Student: What surface does this minibinder cover on its target, the lasso peptide biosynthesis B2 protein from an unclassified Sphingopyxis?

Target: MNHHLAPDMSFCFIGAGAVMLDLKADRYYRLDRRHSAALRAMAGGECNAHLDARASLVAKGLIRPGDGPAATPVSAPRVTASVIERRLSWRPETQNCSISPLELFALRFMAGQVLGRLGLFRTARYYRGRRDRCHEQQGGLQRSQDRAAALAACFADQRRFFPAKRRCVPDSLALAAILWRRGCAAEVFFGVRLDPFAAHCWVQHGALLLSDPLDSVAEFTPVFQL

Starting binder: GVPDPDEYPGPFYVDPLGRGYDEDKPQVVVYVRWDGDTAYIAVFYRRADAEDPDEREIVDRRRVPLRDADRIARRLLREYLARID

Backbone model:
């Protein structure tokens, strides 16, 4: 009768379809119109709609019969500005950079190692733990666009000297961890696009994009928030 | 060509480190389609310098028992990512 998401699933709607991320398995499911309509009805609290499609989703392990928490698709503030784009007009050759290369190297190296050893699910839990500790120790994480922008600009400048190839997940985790250590709020999103399928990870401070140019995120739909 | 979403409704796998995002690097995506107890796996590859971002080619196909699909898909992802790194 009623259904709910399988554990540790996250999802988004894209057009008439949907994408689900299985965090524990670190894999994605693209849902066609039929299955997406069932997921949408389930998320809206409808109990008896689309039963054949719901049975298919149960068979795939994506939803379960019975009562459970309300299923809400991931939502992110629409980005309106990017630190990466603003850097050229924002910083007049001097940046009060409070991030040493050693701190950045250590955090970026750790992000790559943690992700490689633990996989996506345990890494997400680990970084949530880091965020929560910073929140508690500092009496909350502050919302300040100017401070977030300055930290992100500094990170981008210092990142150029780190010898590892750019990789969106560990780079985003390192950036977010630095902001949290400085008492600054940062939201890590995973997003997807279709046709062709791609996944991306980025960092926002509200509507301010910290990690990427606007065009790099514009075609992605958030599917999971760390 | 570009896969039809209705032809590949099963799970798919991408680089957990985000290598598939960077436009100036190659991308690998592994699709799995379930059909009864059989899984059909396709490895999609896009060149770093592809002029059409939608242009991908299938560089490997496998027909395996469904119970093995996850393991083989992850192995193929690792193998093809290693070839482009």
């Amino acid at each position: 009768m009623n259904h709910h998401l399988a554990p540790d699933m996250s999802f988004c709607f894209i057009g008439a379809g949907a994408v689900m991320l299985d965090l524990k398995a670190d894999r994605y499911y693209r849902l066609d119109r039929r299955h997406s309509a069932a997921l949408r009805a389930m998320a809206g609290g409808e109990c008896n709609a689309h039963l054949d499609a719901r049975a298919s989703l149960v068979a795939k392990g994506l939803i379960r019969p019975g009562d459970g928490p309300a299923a809400t698709p991931v939502s992110a503030p629409r980005v309106t500005a990017s630190v990466i784009e603003r850097r050229l007009s924002w910083r007049p050759e001097t940046q009060n950079c409070s991030i040493s290369p050693l701190e950045l190297f250590a955090l970026r190296f750790m992000a790559g190692q943690v992700l490689g050893r633990l996989g996506l699910f345990r890494t997400a839990r680990y970084y949530r733990g880091r965020r929560d500790r910073c929140h508690e120790q500092q009496g909350g994480l502050q919302r300040s666009q100017d401070r977030a922008a300055a930290l992100a600009a500094c990170f981008a400048d210092q990142r150029r000297f780190f010898p590892a190839k750019r990789r969106c997940v560990p780079d985003s985790l390192a950036l977010a961890a630095i902001l949290w250590r400085r008492g600054c709020a940062a939201e890590v999103f995973f997003g997807v696009r279709l046709d062709p399928f791609a996944a991306h990870c980025w960092v926002q401070h509200g509507a301010l994009l910290l990690s990427d140019p606007l065009d790099s995120v514009a075609e992605f739909t958030p599917v999971f928030q760390l | 060509g570009v896969p039809d979403p209705d032809e590949y409704p099963g799970p798919f796998y991408v680089d957990p480190l985000g290598r598939g995002y960077d436009e100036d690097k190659p991308q690998v995506v592994v699709y799995v389609r379930w059909d009864g107890d059989t899984a059909y796996i396709a490895v999609f590859y896009r060149r770093a310098d592809a002029e059409d971002p939608d242009e991908r080619e299938i560089v490997d196909r496998r027909r395996v028992p469904l119970r093995d699909a996850d393991r083989i898909a992850r192995r193929l992802l690792r193998e093809y990512l290693a070839r482009i790194d």

Tutor: It lies along the target's strand from Arg27 to Arg30 and reaches Lys60, Arg167 and the loop around Phe197. All structures here, and whether each edit helps or hurts binding, are computed predictions that no measurement has confirmed.

Student: What does Pro16→Lys/Gly18→Asp/Gln27→Met do?

Tutor: Binder Pro16 grazes target Asp26, Leu115 and Val169, Gly18 brushes target Cys168 and Val169, and Gln27 just reaches target Arg193. The combination is expected to hurt badly, so the start remains the running best. The binder shifts, Lys16 only skims target Asp26, and the other new residues find no lasting partner. Replacing proline and glycine may disturb the loop's shape, though no edit is isolated.

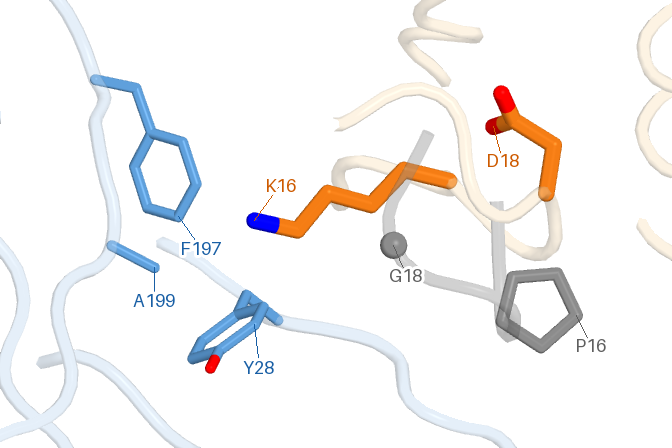
Pro16→Lys and Gly18→Asp near target Tyr28, Phe197 and Ala199, with the old binder overlaid on the new pose, old side chains gray, new ones orange and target residues blue. These views use one predicted model apiece and draw its polar contacts as dashes; the description keeps to bonds found in a majority of the models.

Student: What about Pro9→Leu/Pro11→Ile/Pro53→Tyr?

Tutor: Of these binder prolines, only Pro11 has stable contacts, with target Arg27 and Tyr29. This design is expected to help greatly and becomes the running best. The binder repositions: Leu9 meets target Leu31 and Lys60, Ile11 keeps the proline's partners, and Tyr53 grazes the area around target Arg193. Binder Gly10 gains a backbone hydrogen bond with target Arg30. Proline lacks an amide hydrogen and suits strands poorly, so removing it plausibly improves strand pairing, but the edits share the credit.

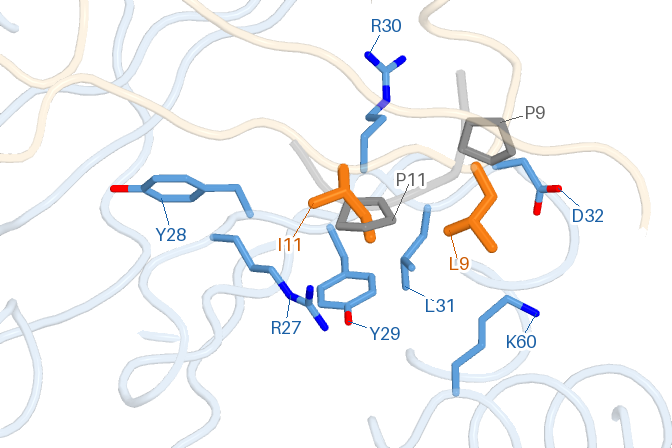
Pro11→Ile and Pro9→Leu beside the target's Arg27 to Asp32 stretch and Lys60.

Student: And Pro26→Ile?

Tutor: Binder Pro26, in the second strand, has no regular contact with the target. Little change is expected, and the running best stands. Isoleucine finds no partner either.

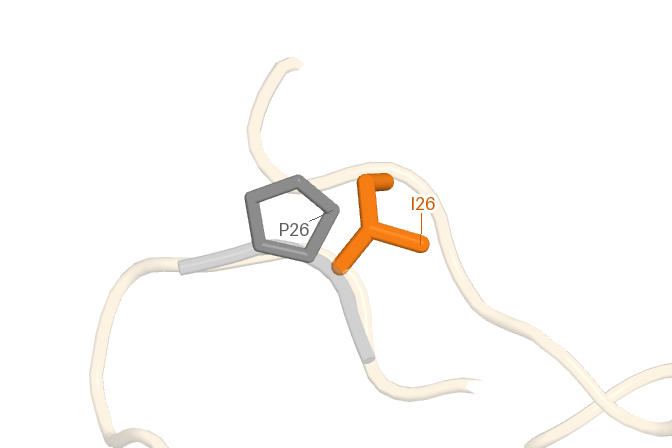
Pro26→Ile, with no target residue close enough to draw.

Student: How does Glu23→Arg/Asp70→Phe fare?

Tutor: Binder Glu23 brushes target Ser216, while helical Asp70 forms a salt bridge with target Arg27. The pair is expected to hurt severely and is dropped. Arg23 gains a bridge to target Glu219, but Phe70 merely rests against target Arg27. Losing that charge pairing may outweigh the gain, although either edit could be responsible.

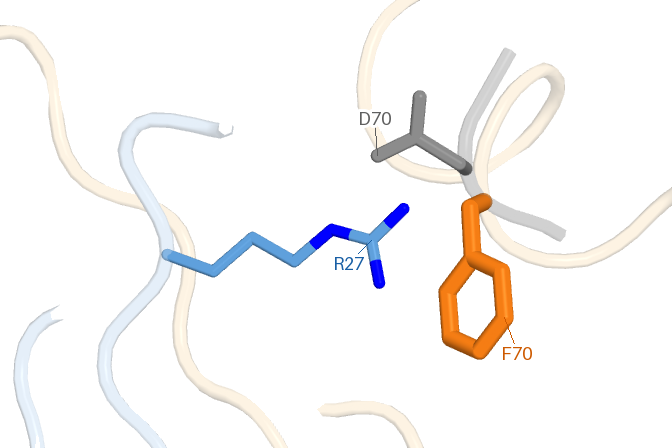
Asp70→Phe beside target Arg27.

Student: What happens with Gly10→Phe/Val32→Asp?

Tutor: Binder Gly10 has its backbone bond to target Arg30, and Val32 makes no persistent contact. These edits are expected to help, and both enter the running best. Phe10 keeps the bond and lays its ring against that arginine, while binder Asp32 forms a salt bridge with target Lys60. An aromatic ring and an acid both suit basic side chains, so either or both may contribute.

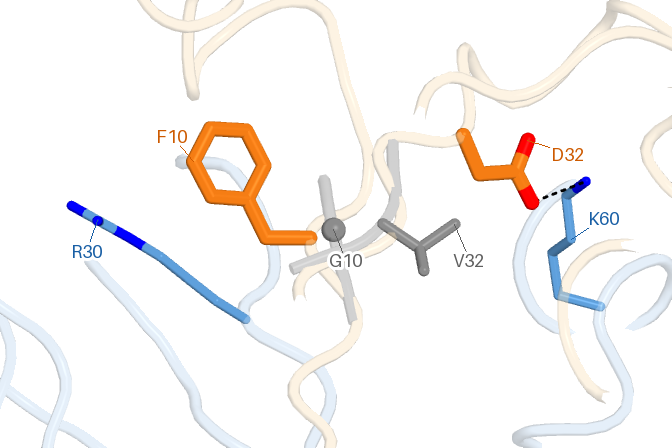
Gly10→Phe and Val32→Asp with target Arg30 and Lys60.

Student: What of Asp6→Lys/Tyr13→Asp?

Tutor: Binder Asp6 lightly touches target Asp32 and Arg33, and Tyr13 both lies against and hydrogen-bonds to target Arg27. This is expected to hurt a great deal, so neither edit stays. The binder moves, Lys6 only grazes target Asp32, and Asp13 only grazes target Phe197. Binder Leu17 also loses target Leu115, Val169 and Pro170. Tyrosine's broad ring may supply support that a short acid cannot.

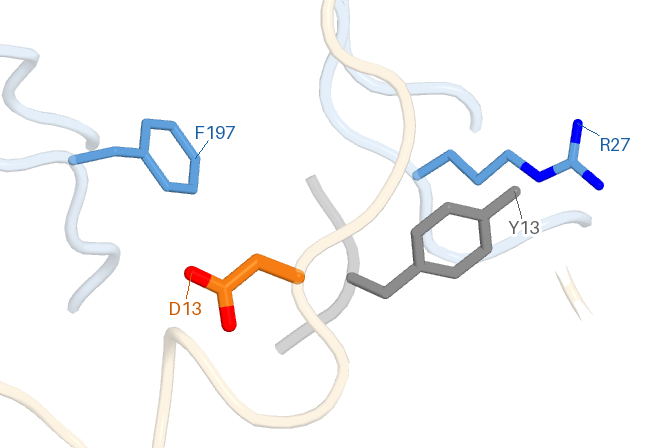
Tyr13→Asp with target Arg27 and Phe197.

Student: And Leu9→Tyr/Phe10→Trp/Tyr13→Arg?

Tutor: Binder Leu9 sits against target Tyr29 and Lys60, Phe10 against target Arg30, and Tyr13 against target Arg27. The trio is expected to hurt heavily and is set aside. Tyr9 now takes target Arg30, Trp10 takes target Arg27 and Tyr29, and Arg13 bridges to target Asp26. The backbone bond to target Tyr28 passes from binder Phe12 to Ile11. The strand appears to slip out of register, perhaps to accommodate the larger rings.

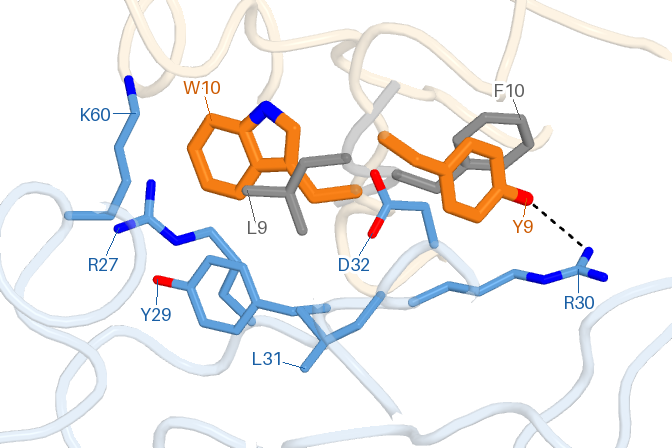
Leu9→Tyr and Phe10→Trp near target Arg27, Tyr29, Arg30, Leu31, Asp32 and Lys60.

Student: What does Ile11→Arg/Tyr13→Ala bring?

Tutor: Both original binder residues lean on target Arg27, and Ile11 also on target Tyr29. The edits are expected to hurt sharply, leaving the running best unchanged. Arg11 still touches target Tyr29 but brings positive charge close to target Arg27, and Ala13 loses contact. Repulsion and lost packing are both plausible causes. Each design replacing Tyr13 so far fares poorly, though always with other edits present.

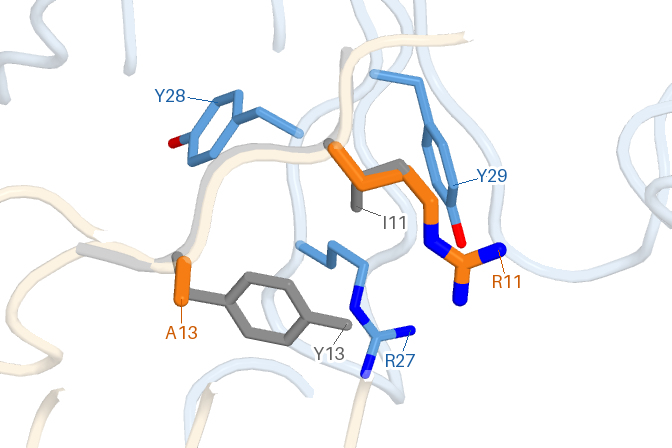
Ile11→Arg and Tyr13→Ala beside target Arg27, Tyr28 and Tyr29.

Student: How about Ala42→Tyr?

Tutor: Binder Ala42, in the third strand, does not engage the target. The edit is expected to be neutral and is not kept. Tyrosine makes no lasting contact either, so its bulk apparently adds nothing to the interface.

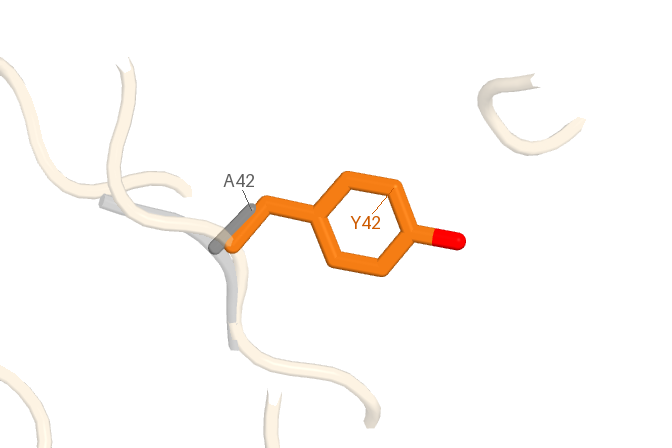
Ala42→Tyr, with no target residue within drawing range.

Student: And Tyr53→Phe?

Tutor: In the current running best, binder Tyr53 has no consistent target partner. Predicted binding stays about level, so tyrosine remains. Phenylalanine also lacks a partner, suggesting the hydroxyl matters little here.

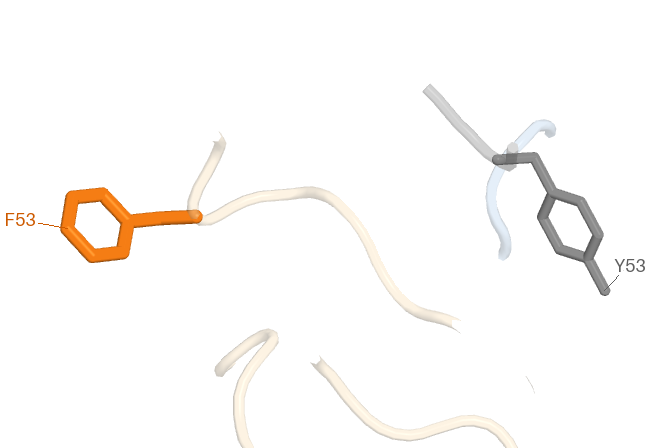
Tyr53→Phe, with the old binder overlaid on the new pose and no target residue near enough to show.

Student: What comes of Tyr21→Asp/Arg83→Gln?

Tutor: Binder Tyr21 has a backbone bond with target Ala199, touches target His200, Ser216 and Phe220, and hydrogen-bonds to that serine. Binder Arg83 has no stable contact. No real change is expected, and the running best holds. Asp21 settles against target Arg166, while Gln83 stays unengaged. The tyrosine's contacts may be less important than they look.

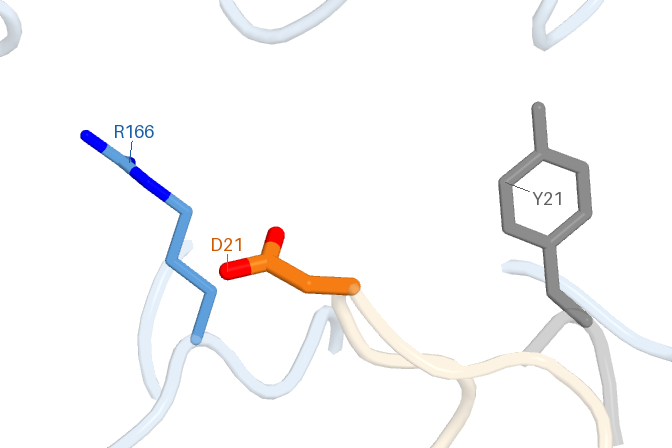
Tyr21→Asp near target Arg166, with the old binder overlaid on the new pose.

Student: What about Phe10→Tyr/Tyr21→Phe?

Tutor: Binder Phe10 holds target Arg30 through backbone and ring, and Tyr21 has the contacts just described. The expected result is about the same, so neither edit is adopted. Tyr10 preserves the hold on that arginine, whereas Phe21 loses its partners. This again suggests that position 21 carries little of the interface.

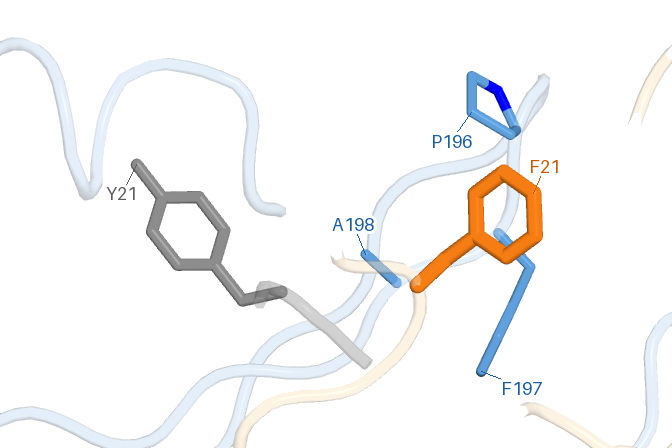
Tyr21→Phe near target Pro196, Phe197 and Ala198, with the old binder overlaid on the new pose.

Student: What does Pro26→Ile do now that the binder has Phe10 and Asp32?

Tutor: Binder Pro26 still has no regular target contact. This time the edit is expected to help, and it joins the running best. Ile26 has no partner itself. Elsewhere, binder Pro5, Asp6 and Phe12 gain target Arg30, Arg33 and Tyr28 respectively, while binder Arg19 loses target Asp26, Tyr28 and Cys168. An indirect effect on the strand is possible, but the contacts do not explain why the same edit was neutral earlier.

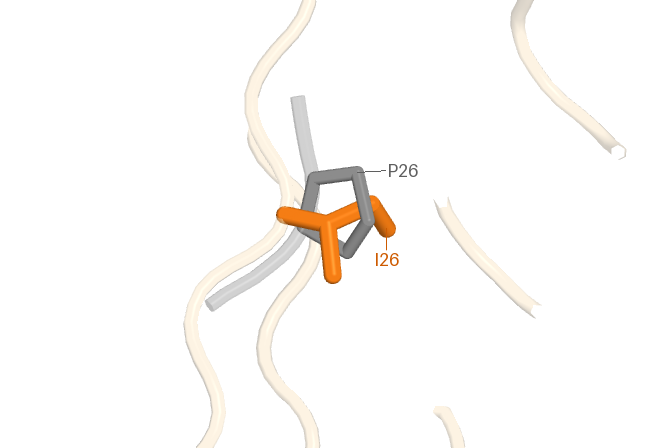
Pro26→Ile, with no target residue close enough to appear.

Student: And Phe10→Tyr alone?

Tutor: Binder Phe10 still rests on target Arg30 and bonds to its backbone. The swap is expected to make little difference, so phenylalanine stays. Tyr10 retains both interactions, which suggests either ring serves.

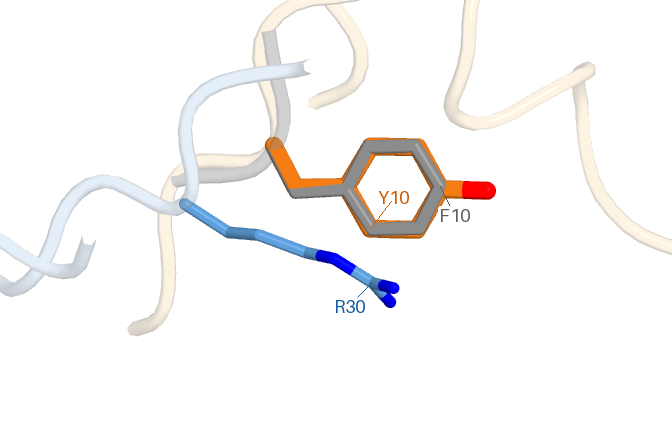
Phe10→Tyr against target Arg30.

Student: How does Glu7→Asn/Arg19→Ser/Asp32→Tyr turn out?

Tutor: Binder Glu7 has no steady partner, Arg19 lies against target Arg167 despite their like charges, and binder Asp32 bridges to target Lys60. Together the edits are expected to hurt, and they are not carried forward. Asn7 gains a hydrogen bond involving backbone with target Asp32, Ser19 only skims target Arg167, and Tyr32 touches target Lys60 without a salt bridge. Binder Leu9 also loses that lysine. Weaker engagement there may be the cost, though the edits cannot be separated.

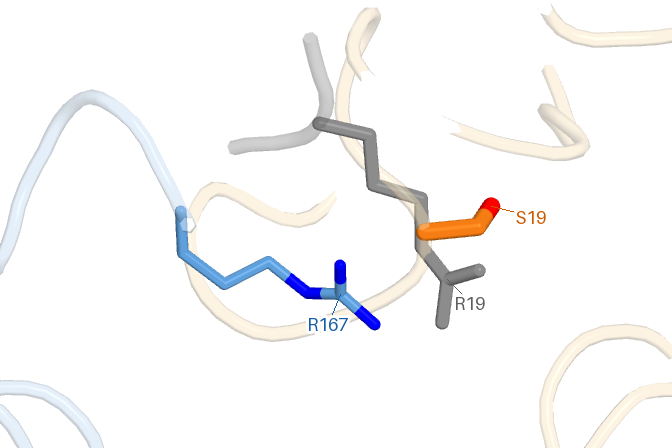
Arg19→Ser beside target Arg167, with the old binder overlaid on the new pose.

Student: Which design is best overall?

Tutor: The one carrying Pro9→Leu/Gly10→Phe/Pro11→Ile/Pro26→Ile/Val32→Asp/Pro53→Tyr. It is predicted to bind far better than the start, with a confidently modelled interface.

Final binder: GVPDPDEYLFIFYVDPLGRGYDEDKIQVVVYDRWDGDTAYIAVFYRRADAEDYDEREIVDRRRVPLRDADRIARRLLREYLARID

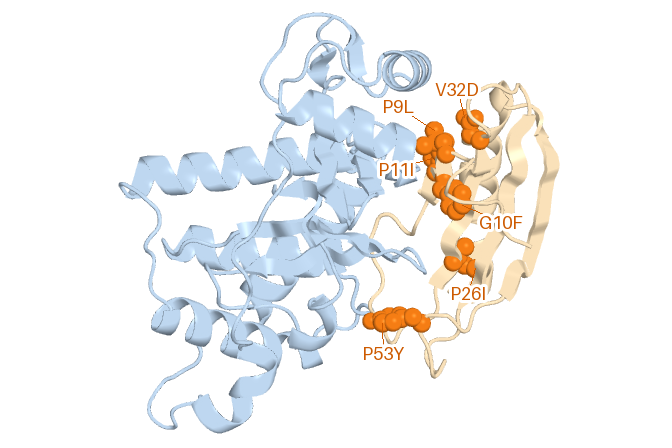
The whole final complex, with the target pale blue, the binder pale orange and side chains that differ from the start as orange spheres.

Student: So what does this target want from a binder?

Tutor: The predictions favor a proline-free strand at binder positions 9 to 13, paired through its backbone with target Tyr28 and Arg30. It carries aliphatic side chains at 9 and 11 against target Tyr29, phenylalanine or tyrosine at 10 against target Arg30, Phe12 against target Tyr28 and Phe197, and Tyr13 against target Arg27. Acids at binder positions 32 and 70 suit target Lys60 and Arg27, and isoleucine at 26 helps in the later background.

Binder Leu17, near target Leu115 and Pro170, and Trp34, near target Leu31 and Leu57, add hydrophobic contact, though neither is varied. Binder positions 21 and 42 look tolerant. The predictions argue against enlarging binder residues 9 and 10 together, placing positive charge beside target Arg27, or giving up Tyr13, those acids, or Pro16 and Gly18, though each warning comes from combined edits.